# Shaping a nanobody against thiamine diphosphokinase

How can a binder cover a surface where greasy side chains lie among charged groups and exposed backbone? Burying hydrocarbon is favorable, but polar groups that lose their water need new partners. This site on thiamine diphosphokinase from *Williamwhitmania taraxaci* poses that problem across its helices and loops.

Target sequence: MICMLLDKEFDAVILANGQYPTHETPVRVLRRAKYLLCCDGAAVKHLGKGRVPDAVVGDLDSLPIEVKSVFADKLHHDPDQNSNDLTKAIMFCRKNGFKSVAIIGATGLREDHTIGNVALMVSYAQQGMEVVMVTDTGVLLPMLSSGVVQSFEGQQVSLFSFDTQTKLTTQNLKYPLTNATLDMWWQGTLNESLGNQFSLEFAPGPLVVYSLFEDCR

Starting nanobody: QVQLVETGGGLVQAGGSLRLSCVASGGGVIILTVGWFRQAPGKERDFVAGIIIATGPSYYQDSVKGRFTISRDNAKNTVYLQMNSLKPEDTAVYYCKALYIRESDLNIVHEVWGRGTLVTVSS

Predicted starting complex, target first:
């Protein structure tokens, strides 16, 4: 089940500056974070809302001075204008030896940011990071190799391939695929799990699996 | 809409004390921080002290640490700046600033300034 994936203790949780989480699942991951890292704009939204962040990363020039004072010893300036805030946070995690990361608040506002952040998440995984993105509607899981995904009966699941060479065979999905390619992003959407798990056999990958929370269908 | 009104400014002798008040009004908002800033003649507006409204931590510019204390009374929607051991270089217009979000949209942070109150410290 997706809940089992999120029950693990990640080395760090990143709060990005997309839509601030309201669903109980990302809120719980945020609250239980072993190490909480905020992107600079997200730190402002997070003020006084529970767990104090352990670090704030970004160019910091746009943070109000009173917010900089609140986080003084936790500020980590990264002035690089060629990388976005999520990449800066991931690079901070690598520098500090964090190998597993949950990303929250990276979606839900501008669609171009959402699309870009999902693509970047795949890149982070390809560079060796264990990463998952938790939204207000479900979980985005990058998969670099074949495996089993925990689920529940009737869970809505969408599959995305980021190339046209990947051949995919599924088990335990309502709309099965057998040695098939996903030539267009829409082709793997709106599938449904038939039980407590489903399997994806594929090469070369990668795939992204989007699994909705029970109350989001 | 949030409005801020500062009071408590005036003329004081060096070594003296003043207490500034910043009263916030406006419904449908969650105030995140309140800060005090000051602007001396011919100078830029500088941060003095700030407080997180929900949880209470406070922060100070180095030049005022140990002399100034920021505090809150959430029941009165008021933030105070107690200024002790005042020096002539503390002479400035003091402004309060709030960062807030609307209950209708938690993703947009807004700011508002008060009109300011003059503090003059004579030698």
């Amino acid at each position: 089940m997706i809940c089992m994936l999120l029950d693990k203790e990640f080395d760090a949780v990143i709060l990005a500056n997309g839509q601030y989480p309201t669903h109980e699942t990302p809120v719980r991951v945020l609250r239980r974070a072993k190490y909480l890292l905020c992107c600079d704009g997200a730190a402002v939204k997070h003020l006084g809302k529970g767990r104090v962040p352990d670090a704030v990363v970004g160019d910091l020039d746009s943070l109000p001075i009173e917010v900089k004072s609140v986080f003084a010893d936790k500020l980590h300036h990264d002035p690089d204008q060629n990388s976005n805030d999520l990449t800066k946070a991931i690079m901070f995690c690598r520098k500090n030896g964090f190998k597993s990361v949950a990303i929250i608040g990276a979606t839900g506002l501008r669609e171009d940011h959402t699309i870009g952040n999902v693509a970047l998440m795949v890149s982070y995984a390809q560079q060796g990071m264990e990463v998952v993105m938790v939204t207000d509607t479900g979980v985005l899981l990058p998969m670099l190799s074949s495996g089993v995904v925990q689920s529940f009966e009737g869970q809505q699941v969408s599959l995305f391939s980021f190339d046209t060479q990947t051949k995919l065979t599924t088990q335990n999905l309502k709309y099965p695929l057998t040695n098939a390619t996903l030539d267009m992003w829409w082709q793997g959407t709106l599938n449904e799990s038939l039980g407590n798990q489903f399997s994806l056999e594929f090469a070369p990958g990668p795939l992204v699996v989007y699994s909705l929370f029970e109350d989001c269908r | 809409q949030v409005q801020l009104v500062e009071t408590g400014g005036g003329l004081v002798q060096a070594g003296g004390s003043l207490r500034l008040s910043c009263v916030a009004s406006g419904g449908g908002v969650i105030i995140l921080t309140v800060g005090w800033f000051r602007q001396a003649p011919g100078k830029e507006r500088d941060f003095v002290a700030g407080i997180i409204i929900a949880t209470g931590p406070s922060y100070y510019q180095d030049s005022v640490k140990g002399r100034f204390t920021i505090s809150r009374d959430n029941a009165k929607n008021t933030v105070y700046l107690q200024m002790n051991s005042l020096k002539p270089e503390d002479t400035a217009v003091y402004y309060c600033k709030a960062l807030y979000i609307r209950e209708s949209d938690l993703n947009i942070v807004h700011e508002v300034w008060g009109r300011g109150t003059l503090v003059t410290v004579s030698s």

None of these binders has been made or assayed; their structures and binding effects are predictions. Numbering runs sequentially along each chain, without an antibody scheme. Each candidate is built from and compared with the reference, the best design so far.

## The binder loops around target E66 and V70

The first candidate is L32Y/K97V. Binder L32, in CDR1, grazes target V44 and L47, while K97, in CDR3, lies against target E66 and forms a salt bridge with it. Predicted binding is much weaker, and no reliable pose emerges. Valine cannot pair with a carboxylate, which is a plausible cause, though the bulkier tyrosine may contribute.

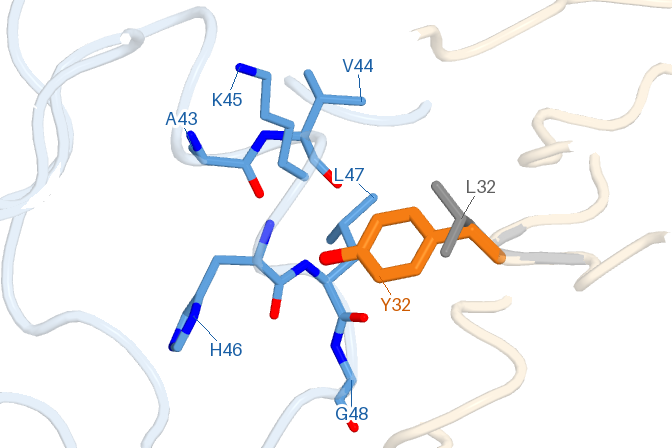
L32Y is laid onto the reference pose near target V44 and L47, with the old side chain gray, the new one orange and target residues blue. In every panel, a dashed line is a polar contact in that particular model; the text follows the consensus of the predictions, so the two can differ.

I52F/Y59L/V109F alters CDR2 and CDR3. Binder I52 and Y59 both rest on target V70, with Y59 also hydrogen bonding to its backbone and touching S69; binder V109 meets target V44. The candidate ranks far lower and cannot be placed with confidence. Leucine lacks the bonding hydroxyl, and the phenylalanines may crowd their neighbors.

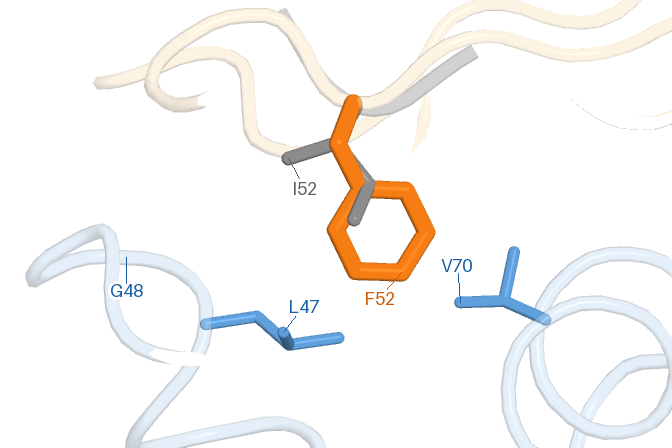
I52F is shown with target L47, G48 and V70.

In L32W/I52L/A54H/L99Y, mutations at binder L32 and I52 join others at A54, a CDR2 residue skimming target G48, and L99, a CDR3 residue lying against target P64 and E66. The modelled interface deteriorates sharply, leaving no dependable pose. Most of these side chains grow, so crowding is possible, but no single mutation can be blamed.

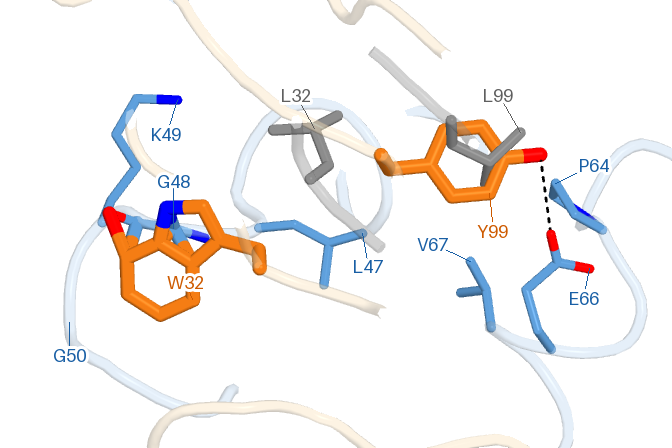
L99Y and L32W appear with target residues including L47, G48, P64 and E66.

T33R/T55S/K97H/L99I changes the CDR3 residues on target E66, along with binder T33 in CDR1, which brushes target L47 and E66, and T55 in CDR2, which brushes target G48. It comes out behind in the prediction. Its placement is uncertain, but histidine, shorter than lysine and mostly neutral, probably cannot sustain the salt bridge.

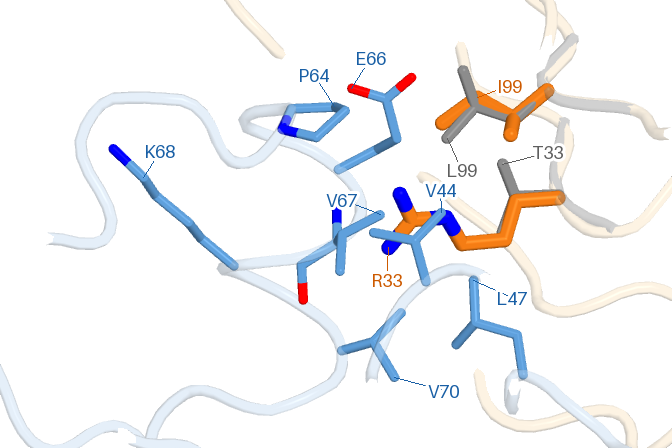
L99I and T33R are overlaid on the reference pose beside target L47, P64 and E66.

P57I/Y59T stays within CDR2. Binder P57 has no consistent target contact, whereas Y59 covers target S69 and V70 and bonds to the V70 backbone. The modelled interaction gets much stronger, and this candidate becomes the reference. T59 still touches both residues and now hydrogen bonds to S69, while I57 just reaches target V52. Threonine offers a hydroxyl and a methyl close to the main chain, which may suit a close approach to this helix. Removing proline could also let the loop adjust, so the credit belongs to the pair.

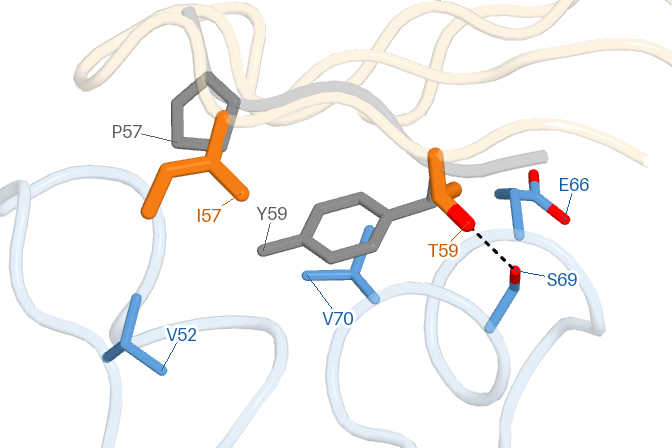
Y59T and P57I are drawn with target V52, E66, S69 and V70.

## CDR3, from target Y20 and K45 to P64

T33N/N107I pairs a mutation at the lightly engaged T33 with one at binder N107, which sits against target Q19 and L109 and hydrogen bonds to the Y20 backbone. The result ranks far below the reference and has no trustworthy pose. An isoleucine side chain cannot make that bond, so it may leave a backbone group covered but unpartnered.

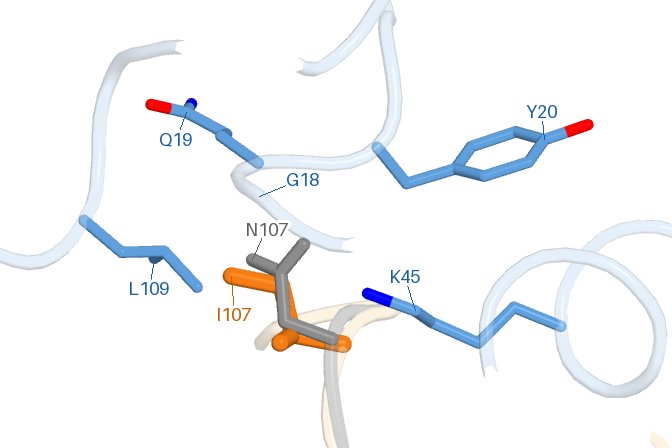
N107I is superimposed on the reference pose near target Q19, Y20, K45 and L109.

Next comes A54N/L99H. Binder A54 now lies at the fringe of target L47 and G50, and L99 presses on target P64 and E66. Predicted binding is weaker. N54 bonds to the backbone of L47 and G50, and H99 bonds to E66 while still touching P64. Elsewhere, however, binder T59 loses its bond to target S69, and binder L32 and N107 lose their packing on target L47 and L109, respectively. New hydrogen bonds apparently need not repay the contacts they displace.

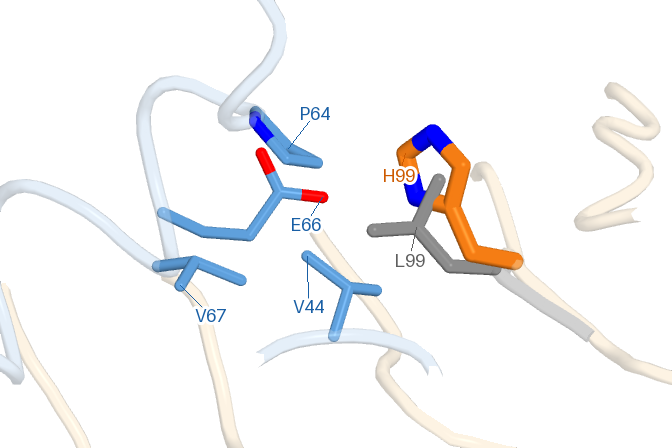
L99H is shown among target V44, P64, E66 and V67.

I101T/L106Q/N107D lies wholly in CDR3. Binder I101 grazes target K45, L106 leans on target Y20, and N107 bonds to the Y20 backbone. The modelled interface improves, and all three mutations carry forward. D107 keeps asparagine's contacts and adds a salt bridge to K45. T101 has no regular partner, and Q106 lightly touches target K45 and K49. Binder A54 settles onto target G48, while binder L32 and V109 loosen from target L47 and K45, respectively. Adding a complementary charge in nearly the same shape is the likeliest benefit, although N107D is not tried alone.

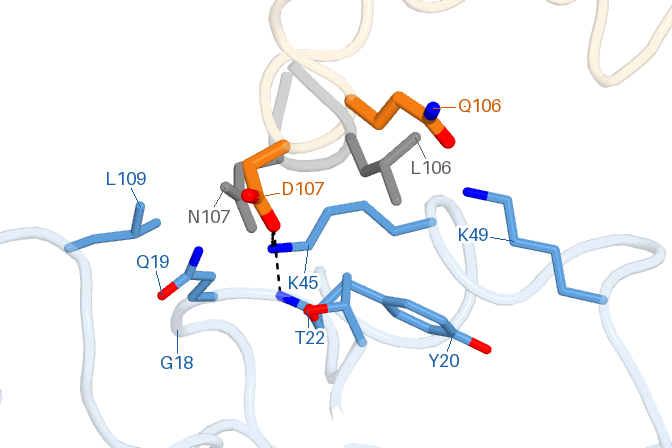
N107D and L106Q appear beside target Q19, Y20, K45, K49 and L109.

I57H/T59P/L99F/V109L revisits CDR2 and CDR3. Binder I57 has no lasting contact in this reference, but T59 bonds to both the side chain and backbone of target S69. Binder L99 covers target P64 and E66, and V109 covers target V44. This candidate falls far behind in the prediction, with no clear docking arrangement. Proline removes the hydroxyl and restricts the backbone, and the larger residues at 99 and 109 may fit poorly.

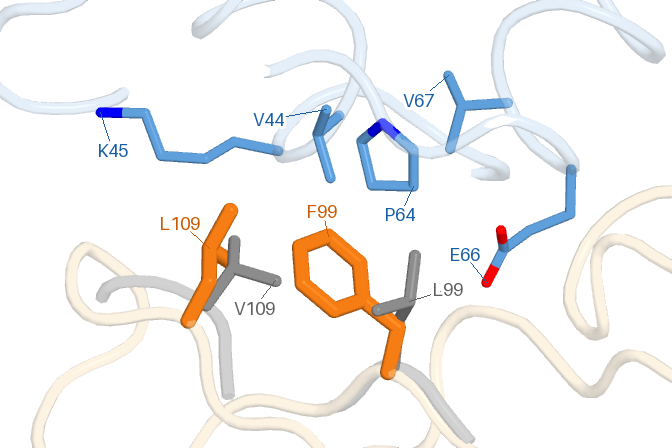
L99F and V109L are placed on the reference pose with target V44, K45, P64 and E66.

## Loop positions outside the contact surface

S58T/R102P/I108K/E111D changes one CDR2 residue and three in CDR3, none of them in sustained contact with the target. It ranks higher and becomes the reference. The new side chains also stay off the target, though binder D107 now nestles against target K45 as well as pairing with its charge. Direct contacts of the mutated residues do not explain the gain; an effect on loop shape is one possibility.

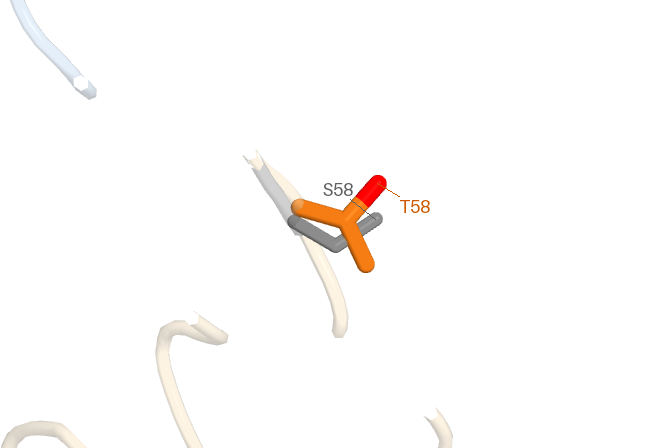
S58T is shown with no target residue near enough to draw.

## Around target L47 and G48, and the flanking polar contacts

T33R/T59I/D107S involves binder T33, at the edge of target L47 and E66, T59, bonded to target S69, and D107, paired with target K45. The modelled interaction gets much weaker, and the pose is unresolved. Losing both the hydroxyl at 59 and the charge at 107 could account for this, as could the long arginine.

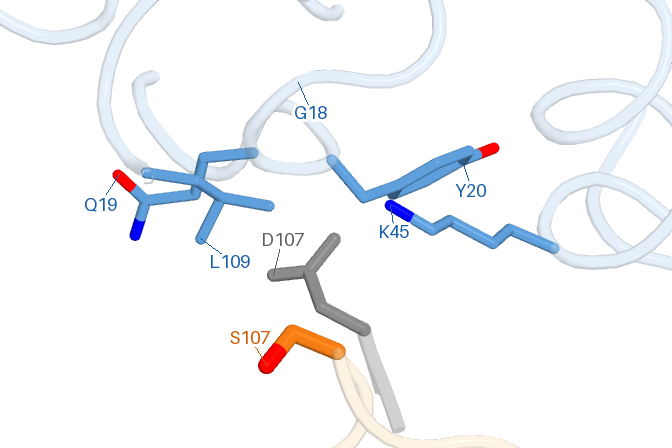
D107S is mapped onto the reference pose near target Q19, Y20 and K45.

L32Y/T55Y/I57L/K97N spans all three loops. Binder L32 skims target V44, L47 and K49, T55 rests on target G48, I57 has no steady partner, and K97 pairs with target E66. Predicted binding is far weaker, without a credible pose. Asparagine cannot replace lysine's charge, and the tyrosines may be too large for the space near G48.

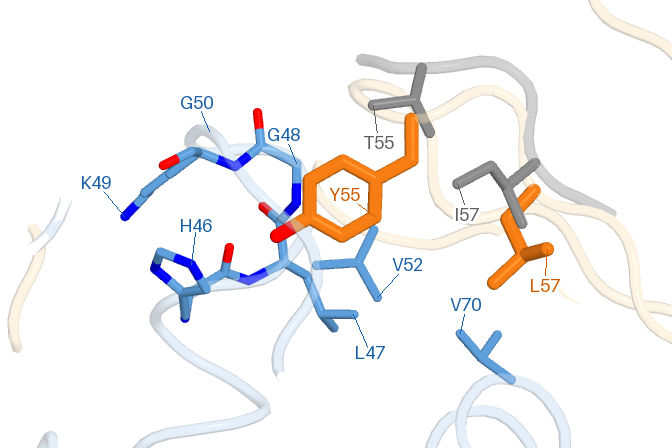
T55Y and I57L are overlaid on the reference pose by target L47, G48, G50 and V52.

L32I/I52V/V109I exchanges aliphatic residues for close relatives. Binder L32 is only loosely engaged, I52 contacts target L47 and V70, and V109 contacts target V44. The modelled interface deteriorates. I32 now lies against target L47 and G48, and I109 adds target K45, but the shorter V52 keeps only V70. Binder A54 also loses its packing on G48, and T59 its bond to the target S69 backbone. Local gains may therefore come at the expense of how CDR2 sits.

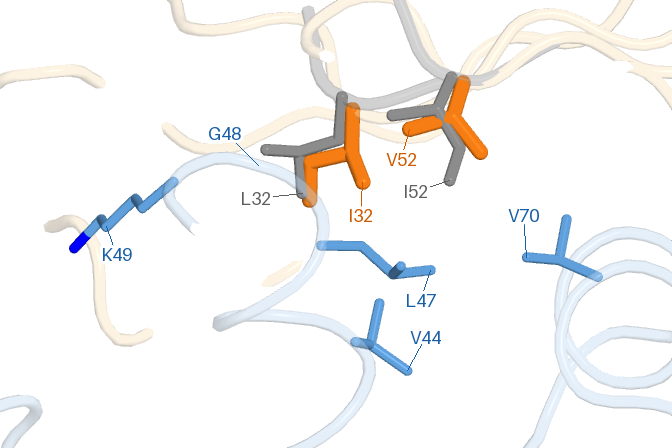
L32I and I52V are drawn with target V44, L47, G48 and V70.

L32V/T33V is confined to CDR1, where both residues brush target L47 and T33 also grazes target E66. It comes out far behind in the prediction. V32 fits against target L47 and G48, and V33 against E66, while binder A54 loses its contact with target G48 and D107 its contact with target L109. Closer CDR1 packing may shift the other loops, and replacing a hydroxyl with a methyl beside a carboxylate may add a cost.

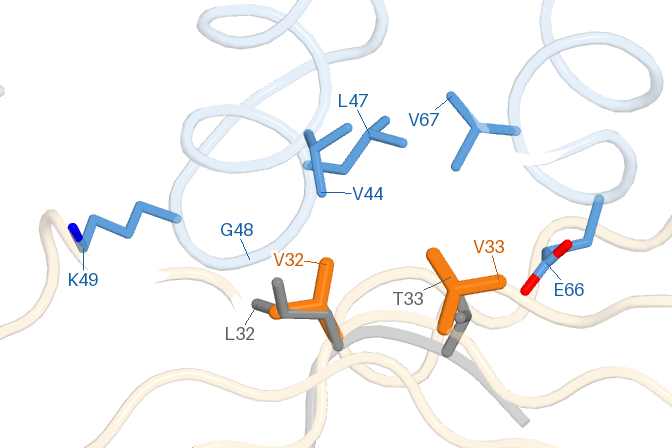
L32V and T33V appear with target V44, L47, G48 and E66.

I52P/T59S/K97E replaces the binder residues that cover target L47 and V70, bond to target S69 and pair with target E66, respectively. The candidate ranks much lower, and its binding geometry is uncertain. Glutamate at 97 would face a like charge, making repulsion a reasonable suspect. Proline may also distort CDR2, and serine lacks threonine's methyl.

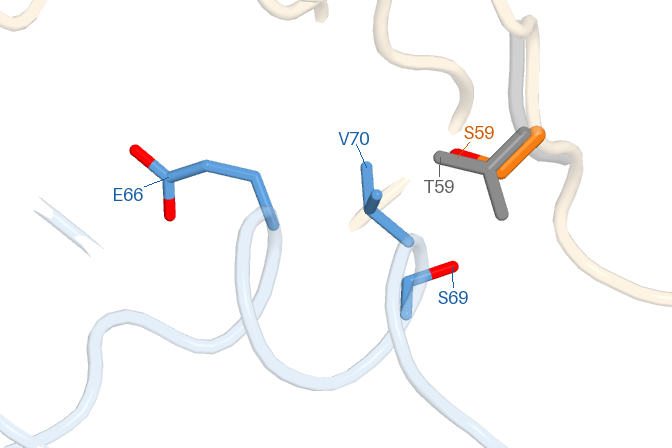
T59S is set on the reference pose alongside target E66, S69 and V70.

T55E/D107T changes binder T55, resting on target G48, and D107, which engages target Q19, Y20, K45 and L109. The modelled interaction weakens greatly. E55 gains a hydrogen bond to the G48 backbone, but T107 retains only the contact with Q19. The lost salt bridge and Y20 backbone bond probably outweigh that gain.

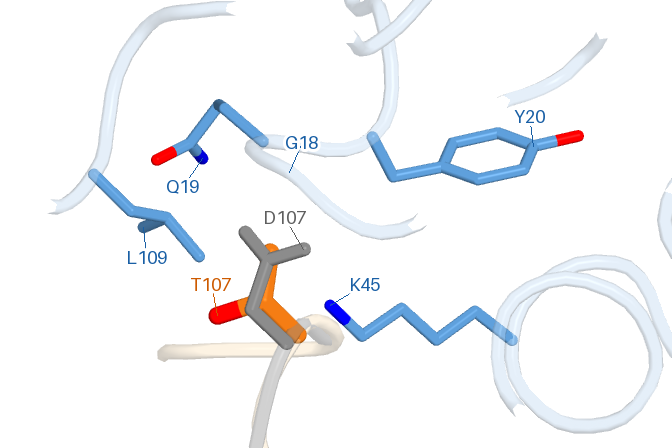
D107T is shown with target Q19, Y20, K45 and L109.

## The whole interface

The best design combines P57I/Y59T, I101T/L106Q/N107D and S58T/R102P/I108K/E111D. It ranks far higher than the starting nanobody, and its interface is predicted with confidence.

Final sequence: QVQLVETGGGLVQAGGSLRLSCVASGGGVIILTVGWFRQAPGKERDFVAGIIIATGITTYQDSVKGRFTISRDNAKNTVYLQMNSLKPEDTAVYYCKALYTPESDQDKVHDVWGRGTLVTVSS

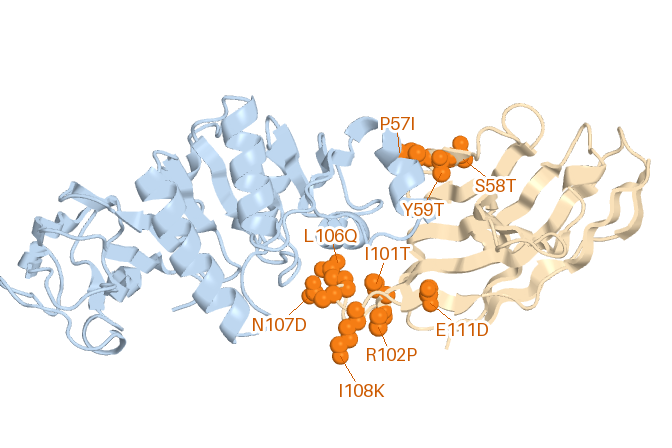
The final complex has the target in pale blue and the binder in pale orange, with side chains that differ from the start as orange spheres.

The predictions favor a binder that supplies an opposite charge for both target E66 and K45: lysine at 97 and aspartate at 107, the latter also bonding to the target Y20 backbone. At 59 they favor threonine, compact and able to bond to target S69 while touching V70. In the final model, binder Q106 also lies against target Y20 and hydrogen bonds to K49.

Nonpolar packing supports these pairings. Binder I52 covers target L47 and V70, L99 covers target P64 and E66, and V109 covers target V44, all with modest aliphatic side chains. The small A54 and T55 fit against target G48. Binder framework residues F37 and F47, never varied here, rest on target I65.

The predictions disfavor candidates that remove either charge, add large aromatics at the loop contacts or put proline at 52 or 59, and they prefer L32 and T33 unchanged. Because the mutations come in groups, these lessons are inferences about individual positions. Throughout, a new contact is best judged by what happens to the rest of the modelled interface.